The target is an ABM domain-containing protein from Hyphomicrobiales.

Target sequence: MITLTATIRCKPGAEDVVRAALVEVGDFAAKNEPRTLSFFVTAGDTPGVFVTHERFADRAAMEAHNAGAGSKGFFAATEGLLAGVDVVTGSEIFPPT

Starting nanobody, numbered sequentially rather than by an antibody scheme: QVQLVETGGGLVQAGGSLRLSCAASGNDYSIRGAGWYRQAPGKQRELVAAIVLSGAAGYADSVQGRFTISRDNAKNAVYLQMNSLTPEDTAVYFCNAFLMSRANPNIAGTYWGQGTQVTVSS

Computed backbone of the complex, before any changes:
């Protein structure tokens, strides 16, 4: 299992668009990406900050998601609206695999 | 071959209104996220307004309250209503959209219109 956590920071005034675009990525993944095992998005306690919590069957599944139409659509829709994106990837150490 | 077709530009007096339209040709692709950009002579292209599939919309500070982006999914089109225009709004306006194949959602990409001139006289 491979995990990806992204912290997404909006420019002022872009929160509603970015929130809706993230929901659309989750919906796309649920319908079209069977190897994307979970896709959670949370609104951070700081306004304009969102956090994704993503689990993939393996690294190939993560790479397919990152190159896929859902992810491409997100960045196209939010071009010029983001203040920053920080991504951390890793292998699950718990539960045991 | 899908194309974005832009209409509605032209010359208008300050304080006037224009409505830009952007439609995807044919029925093979649907518009997902879309936006309007503008470029004045000697300036960088800037985002004016963006809209996502749900209809959520965002605006540049300079047009907030004056411009409205909207979509009609049945017509596969996106619109920009521009009110209270000023000479500072003079630019070439470009439609940009992420298009997704209806038959295969993995076939998708970003497209640009050719641009339409908007000129606001004082």
């Amino acid at each position: 299992m491979i995990t990806l956590t992204a912290t997404i920071r909006c420019k002022p005034g872009a929160e509603d668009v970015v929130r809706a675009a993230l929901v659309e990525v989750g919906d796309f993944a649920a319908k079209n990406e069977p190897r994307t095992l979970s896709f959670f998005v949370t609104a951070g306690d700081t306004p304009g900050v969102f956090v994704t919590h993503e689990r993939f069957a393996d690294r190939a599944a993560m790479e397919a998601h990152n190159a896929g139409a859902g992810s491409k659509g997100f960045f196209a829709a939010t071009e010029g609206l983001l203040a920053g994106v920080d991504v951390v990837t890793g292998s699950e150490i718990f539960p045991p695999t | 071959q899908v194309q974005l077709v832009e209409t509605g530009g032209g010359l208008v007096q300050a304080g006037g209104s224009l409505r830009l339209s952007c439609a995807a040709s044919g029925n093979d692709y649907s518009i997902r996220g879309a936006g309007w950009y503008r470029q004045a002579p000697g300036k960088q292209r800037e985002l004016v307004a963006a809209i996502v599939l749900s209809g959520a919309a965002g605006y540049a500070d300079s047009v907030q309250g004056r411009f409205t982006i909207s979509r009609d999914n049945a017509k596969n089109a996106v619109y920009l209503q521009m009110n209270s225009l000023t000479p500072e709004d003079t630019a070439v306006y470009f439609c940009n959209a992420f298009l997704m194949s209806r038959a295969n959602p993995n076939i998708a990409g970003t497209y640009w219109g050719q641009g339409t001139q908007v000129t606001v006289s004082s």

All structures and binding effects described here were predicted by computation, and none was measured in a lab.

The first trial made L53F+S54R in the binder's CDR2. L53 rested against the target's E24, and S54 grazed its A20. When the pair was introduced, predicted binding declined. Both new residues hydrogen-bonded to E24 through their backbones, but the leucine's packing was gone and the arginine formed no salt bridge, so the larger side chains seemed to add little. The starting design remained the baseline.

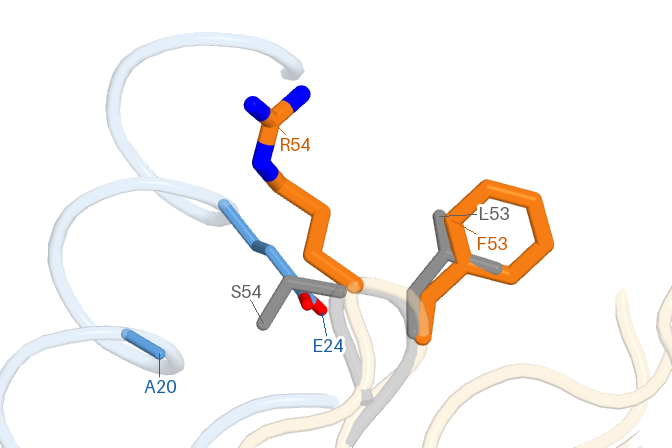
L53F+S54R beside the target's A20 and E24, with old side chains in gray, new ones in orange and target residues in blue. In every panel, a dashed line is a polar contact in that particular model; the text goes by what most predictions agree on, which may be fewer bonds.

Trial 2 combined G33N+N106L. In CDR1, G33 brushed the target's A77, while N106 in CDR3 lay lightly against its F28 and A69. Were the binder to take on both edits, the predicted result would be a loss of binding. N33 hydrogen-bonded to the backbone of the target's G73 and packed against A77, and L106 met F28. These reasonable-looking contacts did not explain the decline.

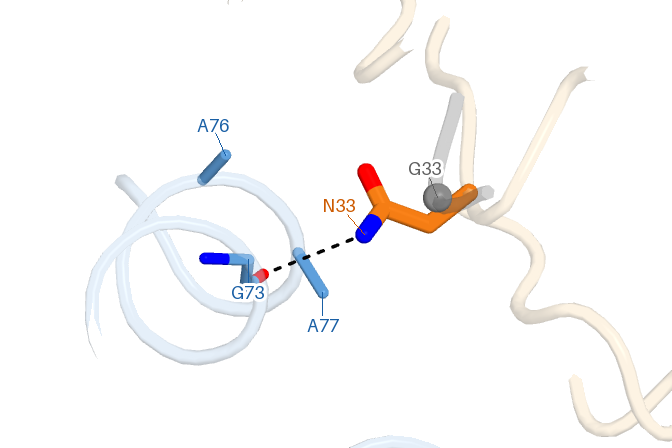
G33N with the target's G73, A76 and A77.

Next came Y29F+G33N+M100F. The binder's Y29 had no lasting contact with the target, G33 skimmed the target's A77, and M100 leaned on its F28. With these edits, the binder was predicted to bind far less readily. No reliable pose emerged. A rigid ring may have fitted poorly where flexible methionine had been, though the asparagine was also a suspect.

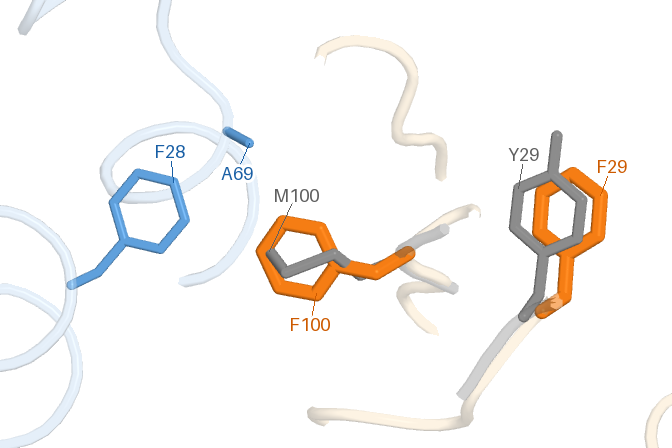
M100F and Y29F laid onto the earlier design's pose, with the target's F28 and A69.

Trial 4 tested L53H+F98L. The binder's L53 sat against the target's E24, and F98 in CDR3 lay across a helical stretch formed by the target's A69, K72, G73 and A76. When these edits went in, predicted binding fell sharply, and the binder could not be placed with confidence. Small alanine and glycine residues leave a flat surface that suits a ring, so leucine may have covered it poorly. The histidine could also have contributed.

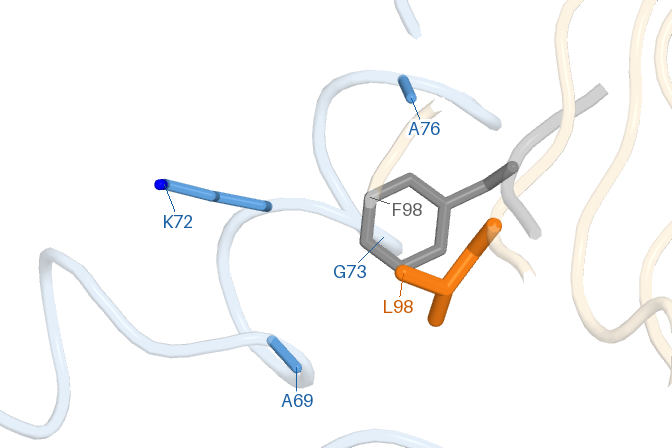
F98L with the target's A69, K72, G73 and A76.

Trial 5 paired S54Y+F98V, replacing the serine that grazed the target's A20 and the ring that covered its A69 to A76 stretch. Taking on this pair would bring a large predicted loss of binding. Again the pose was uncertain. Two different aliphatic replacements at binder position 98 had now fared badly, which suggested the ring mattered, although neither was tested alone.

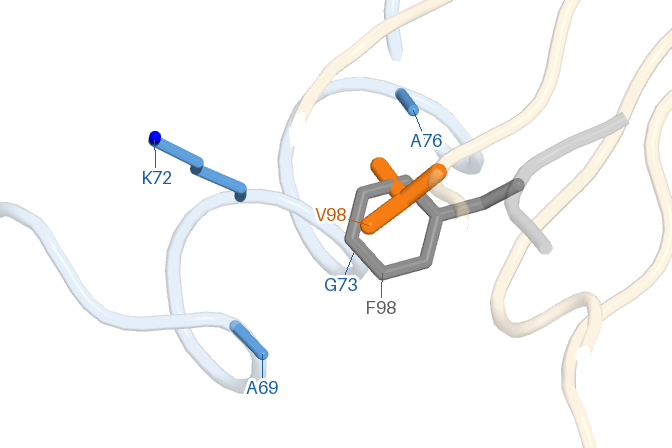
F98V with the target's A69, K72, G73 and A76.

Trial 6 made V52I+A57Y in CDR2. The binder's V52 lightly touched the target's V17, A20, A21, E24 and A77, and its A57 just reached V17. So edited, the nanobody was expected to bind much less readily, and it had no dependable pose. Valine was already ringed by target residues, so even an extra methylene might have crowded the site, as might the much larger tyrosine.

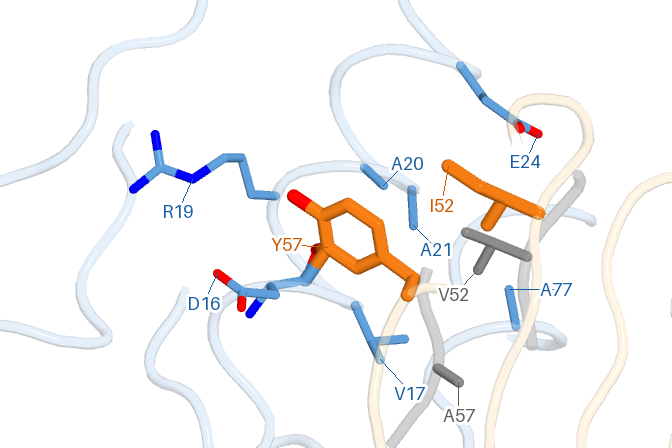
V52I+A57Y with the target's D16, V17, R19, A20, A21, E24 and A77.

Trial 7 brought together Y29F+G33A+F98Y. The binder's Y29 made no regular contact, G33 brushed the target's A77, and F98 covered its A69 to A76 stretch. When the three were introduced, predicted binding improved, and this became the baseline.

Y98 kept the ring against the target's K72, G73 and A76 and added a hydrogen bond to the backbone of A69. The methyl group of A33 settled against A77, while F29 stayed off the target. Small additions that preserved the existing fit probably helped, though the credit could not be divided.

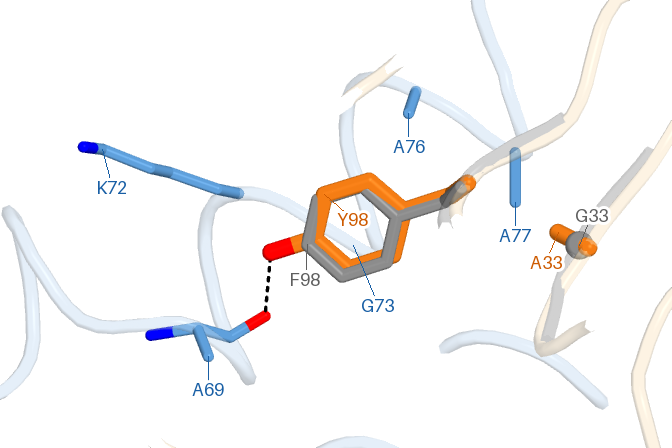
F98Y and G33A with the target's A69, K72, G73, A76 and A77.

Trial 8 applied R32Y+N106L. The binder's R32 formed a salt bridge with the target's E24, and N106 barely reached its A69. Were the binder to adopt both, the result would be a predicted gain in binding. They were carried into the baseline.

Y32 hydrogen-bonded to the backbone of the target's E24 and lay against G73. L106 packed against the target's F28, a contact the binder's P105 gave up. Elsewhere, the binder's V52 closed in on E24, S54 gained a hydrogen bond to it, and framework residue L47 reached the target's G80. A closer overall fit apparently outweighed the lost salt bridge. N106L had also appeared in trial 2, hinting that G33N was the liability there.

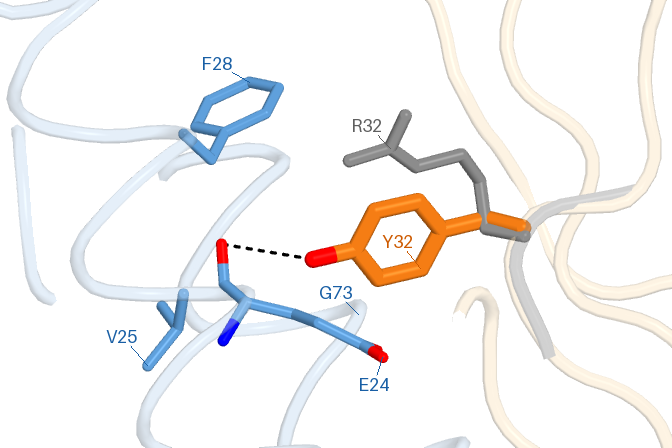
R32Y with the target's E24, V25, F28 and G73.

Trial 9 tested Y32F+S54A, removing a hydroxyl from each position. Both binder residues hydrogen-bonded to the target's E24, and Y32 also touched G73. Carrying these edits, the binder was predicted to bind far less readily. F32 still met G73 and A54 kept a backbone bond to E24, but the side-chain hydrogen bonds vanished, along with the packing of the binder's L53 on E24. The hydroxyls may have held both loops in place around that glutamate.

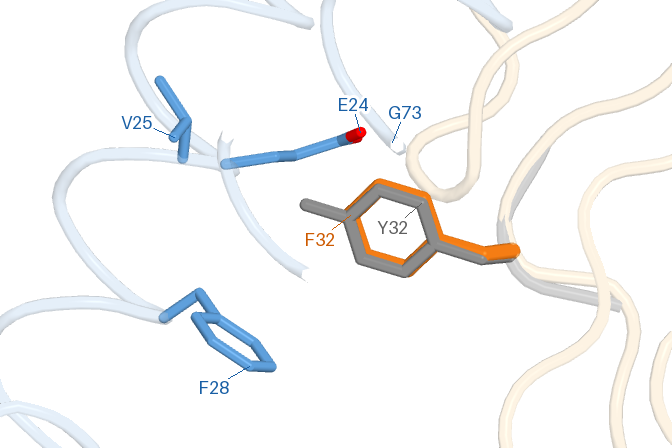
Y32F with the target's E24, V25, F28 and G73.

Trial 10 changed the same partners of the target's E24 with Y32L+S54A. When this pair entered the baseline sequence, predicted binding dropped steeply. L32 made no lasting contact, A54 retained only its backbone bond, and L53 again slipped off E24. The binder's A56 gained packing on the target's D16 and V17, which evidently did not compensate. Since both trials included S54A, the cost of changing position 32 remained unclear.

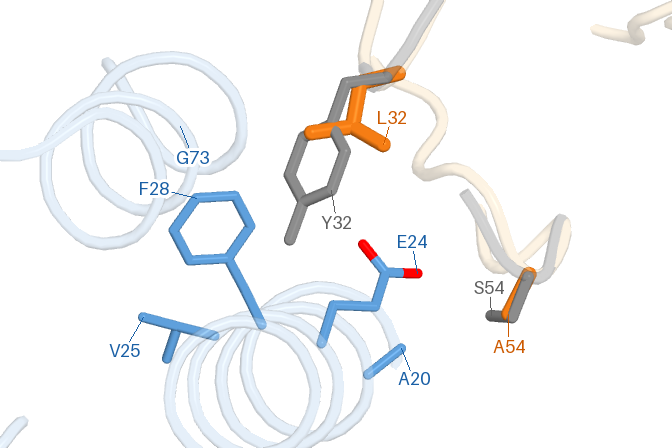
Y32L+S54A with the target's A20, E24, V25, F28 and G73.

Trial 11 introduced L53F+A57L+L106Y. The binder's L53 packed against the target's E24 and bonded to it through the backbone, A57 skimmed the target's V17, and L106 rested on its F28. Adopting all three would mean a large loss of predicted binding. No trustworthy pose was found. Every edit added bulk, so crowding was plausible, but it could not be traced to one position.

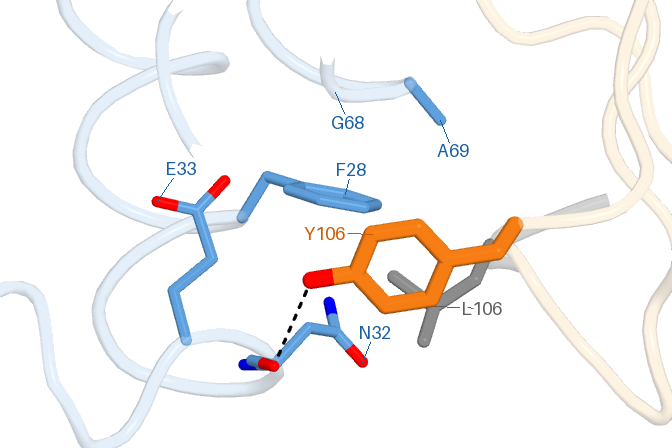
L106Y with the target's F28, N32, E33, G68 and A69.

Trial 12 made Y32F+Y98F. These binder tyrosines hydrogen-bonded to the target backbone, at E24 and A69 respectively, and both touched G73. With phenylalanines in their place, the binder was expected to bind much less readily. The rings still packed against the target, but both hydrogen bonds disappeared and the binder's L53 lost its packing on E24. S54 was unchanged this time, making this the clearest sign that at least one tyrosine hydroxyl mattered.

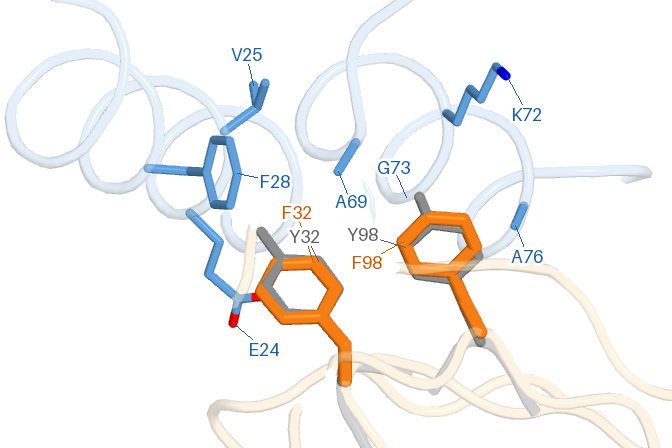
Y32F+Y98F with the target's E24, V25, F28, A69, K72, G73 and A76.

Trial 13 combined Y32F+A50Y+L53F. The binder's Y32 and L53 both engaged the target's E24, while A50 sat just within reach of its A77 and L81. When the edits were added, predicted binding declined severely, leaving no credible pose. Y32F and L53F had each appeared in weaker designs already, and a tyrosine at position 50 may have needed more room than was available.

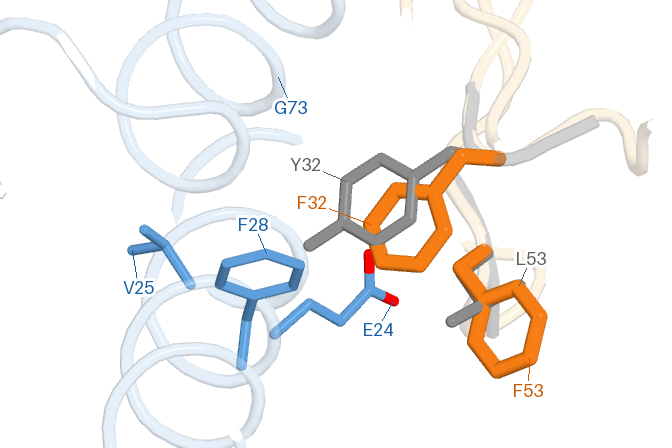
Y32F and L53F laid onto the earlier design's pose, with the target's E24, V25, F28 and G73.

Trial 14 tried Y32K+V52F. The binder's Y32 linked the target's E24 backbone and G73, and V52 nestled against its V17 and E24. Were the binder to take these on, predicted binding would suffer greatly. The pose was too uncertain to show whether lysine could pair with E24. As in trial 6, enlarging V52 accompanied a steep decline, consistent with a tight space, though the lost tyrosine could also explain it.

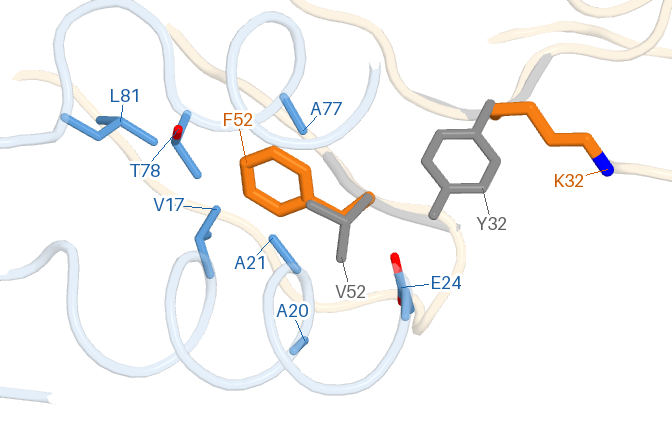
Y32K+V52F laid onto the earlier design's pose, with the target's V17, A20, A21, E24, A77, T78 and L81.

Trial 15 paired A56F+G109D. In CDR2, A56 only brushed the target's D16, V17 and A20, and G109 in CDR3 had no consistent contact. With this pair, the binder was predicted to bind more readily, and the design became the baseline.

F56 packed against all the residues that alanine had merely brushed, apparently filling open space along the target's helix. D109 stayed off the target. The ring was therefore the likelier cause, although an indirect effect of the aspartate could not be excluded.

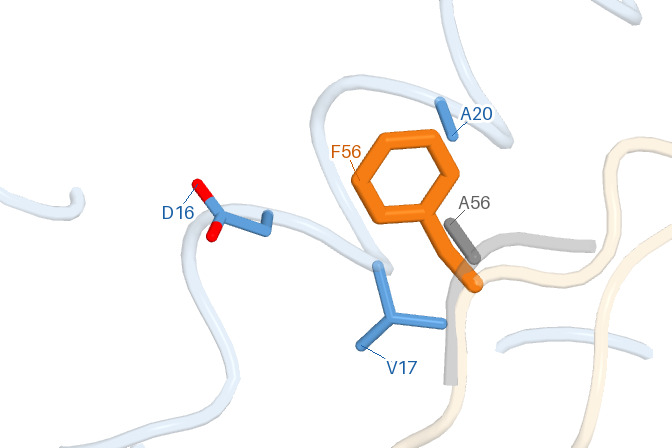
A56F with the target's D16, V17 and A20.

Trial 16 made F56A+Y98F. The binder's F56 covered the target's D16, V17 and A20, while Y98 lay along the A69 to A76 stretch and bonded to the A69 backbone. When both were reverted, predicted binding weakened. A56 went back to glancing contact, and F98 kept its packing without the hydrogen bond. D109 was still present, so at least one of the reverted residues appeared to be contributing.

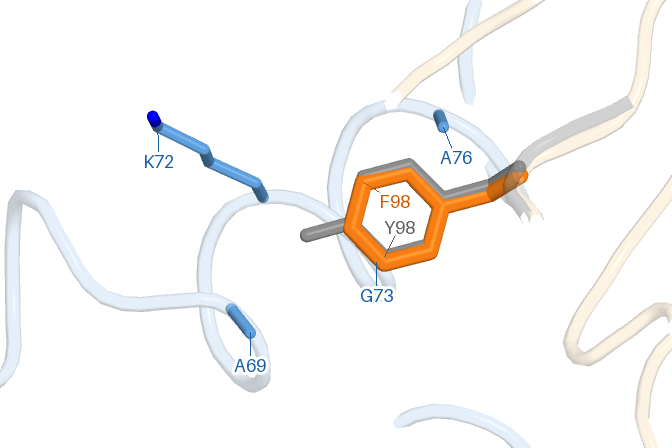
Y98F with the target's A69, K72, G73 and A76.

Trial 17 tested Y32G+A33N in CDR1. In this baseline, the binder's Y32 packed against the target's G73, its bond to E24 no longer evident, and A33 touched A77. Taking on the pair would cause a large predicted loss of binding. No convincing pose remained. Glycine removed the ring and may have loosened the loop, while asparagine at position 33 had accompanied a decline every time it appeared.

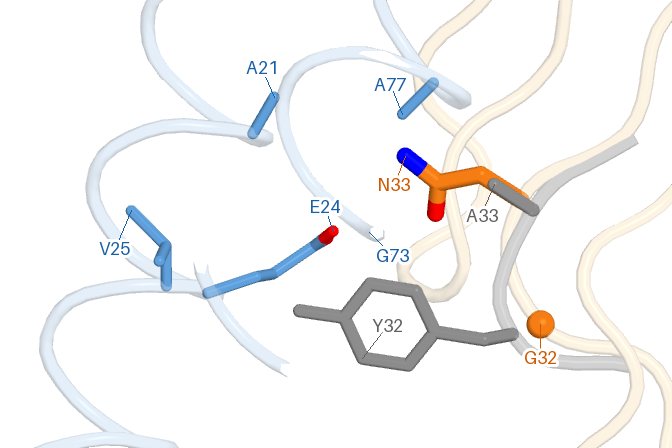
Y32G+A33N laid onto the earlier design's pose, with the target's A21, E24, V25, G73 and A77.

The best design overall came from trial 15 and carried Y29F+R32Y+G33A+A56F+F98Y+N106L+G109D. It was predicted to bind far better than the starting nanobody, with a confidently modelled interface.

Final sequence: QVQLVETGGGLVQAGGSLRLSCAASGNDFSIYAAGWYRQAPGKQRELVAAIVLSGFAGYADSVQGRFTISRDNAKNAVYLQMNSLTPEDTAVYFCNAYLMSRANPLIADTYWGQGTQVTVSS

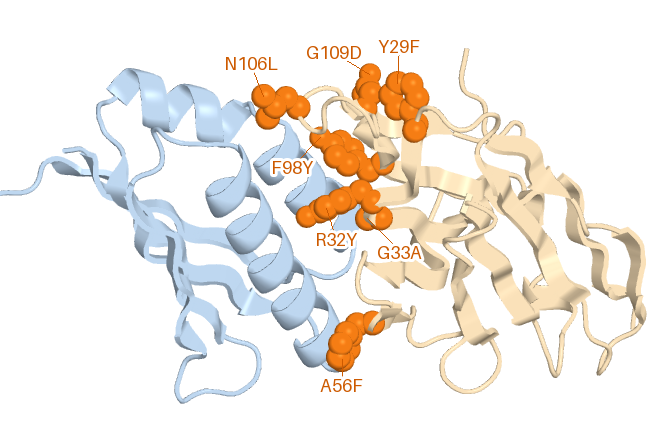
The final complex, with the target in pale blue, the binder in pale orange and side chains that differ from the start as orange spheres.

For this target, the predictions favored aromatic rings laid over the small residues of its helices. That meant tyrosine at binder position 98, covering the target's A69, K72, G73 and A76 and bonding to the A69 backbone, tyrosine at 32 against G73, and phenylalanine at 56 over D16, V17 and A20. Around the target's E24, they favored close packing from the binder's V52 and L53, with hydrogen bonds from the L53 backbone and from S54. A salt bridge there was dispensable.

Modest nonpolar side chains completed the preferred fit: the binder's A33 against the target's A77, and M100 and L106 against its F28. The binder's framework took part too, with L47 on the target's G80 and L81 and Y37 hydrogen-bonded to its E79.

The predictions disfavored designs that lost the ring at binder position 98, dropped the hydroxyls at 32, 54 or 98, put asparagine at 33, or added bulk at 50, 52, 53, 54, 57 or 100. Because every trial combined edits, the evidence against any single substitution remained indirect.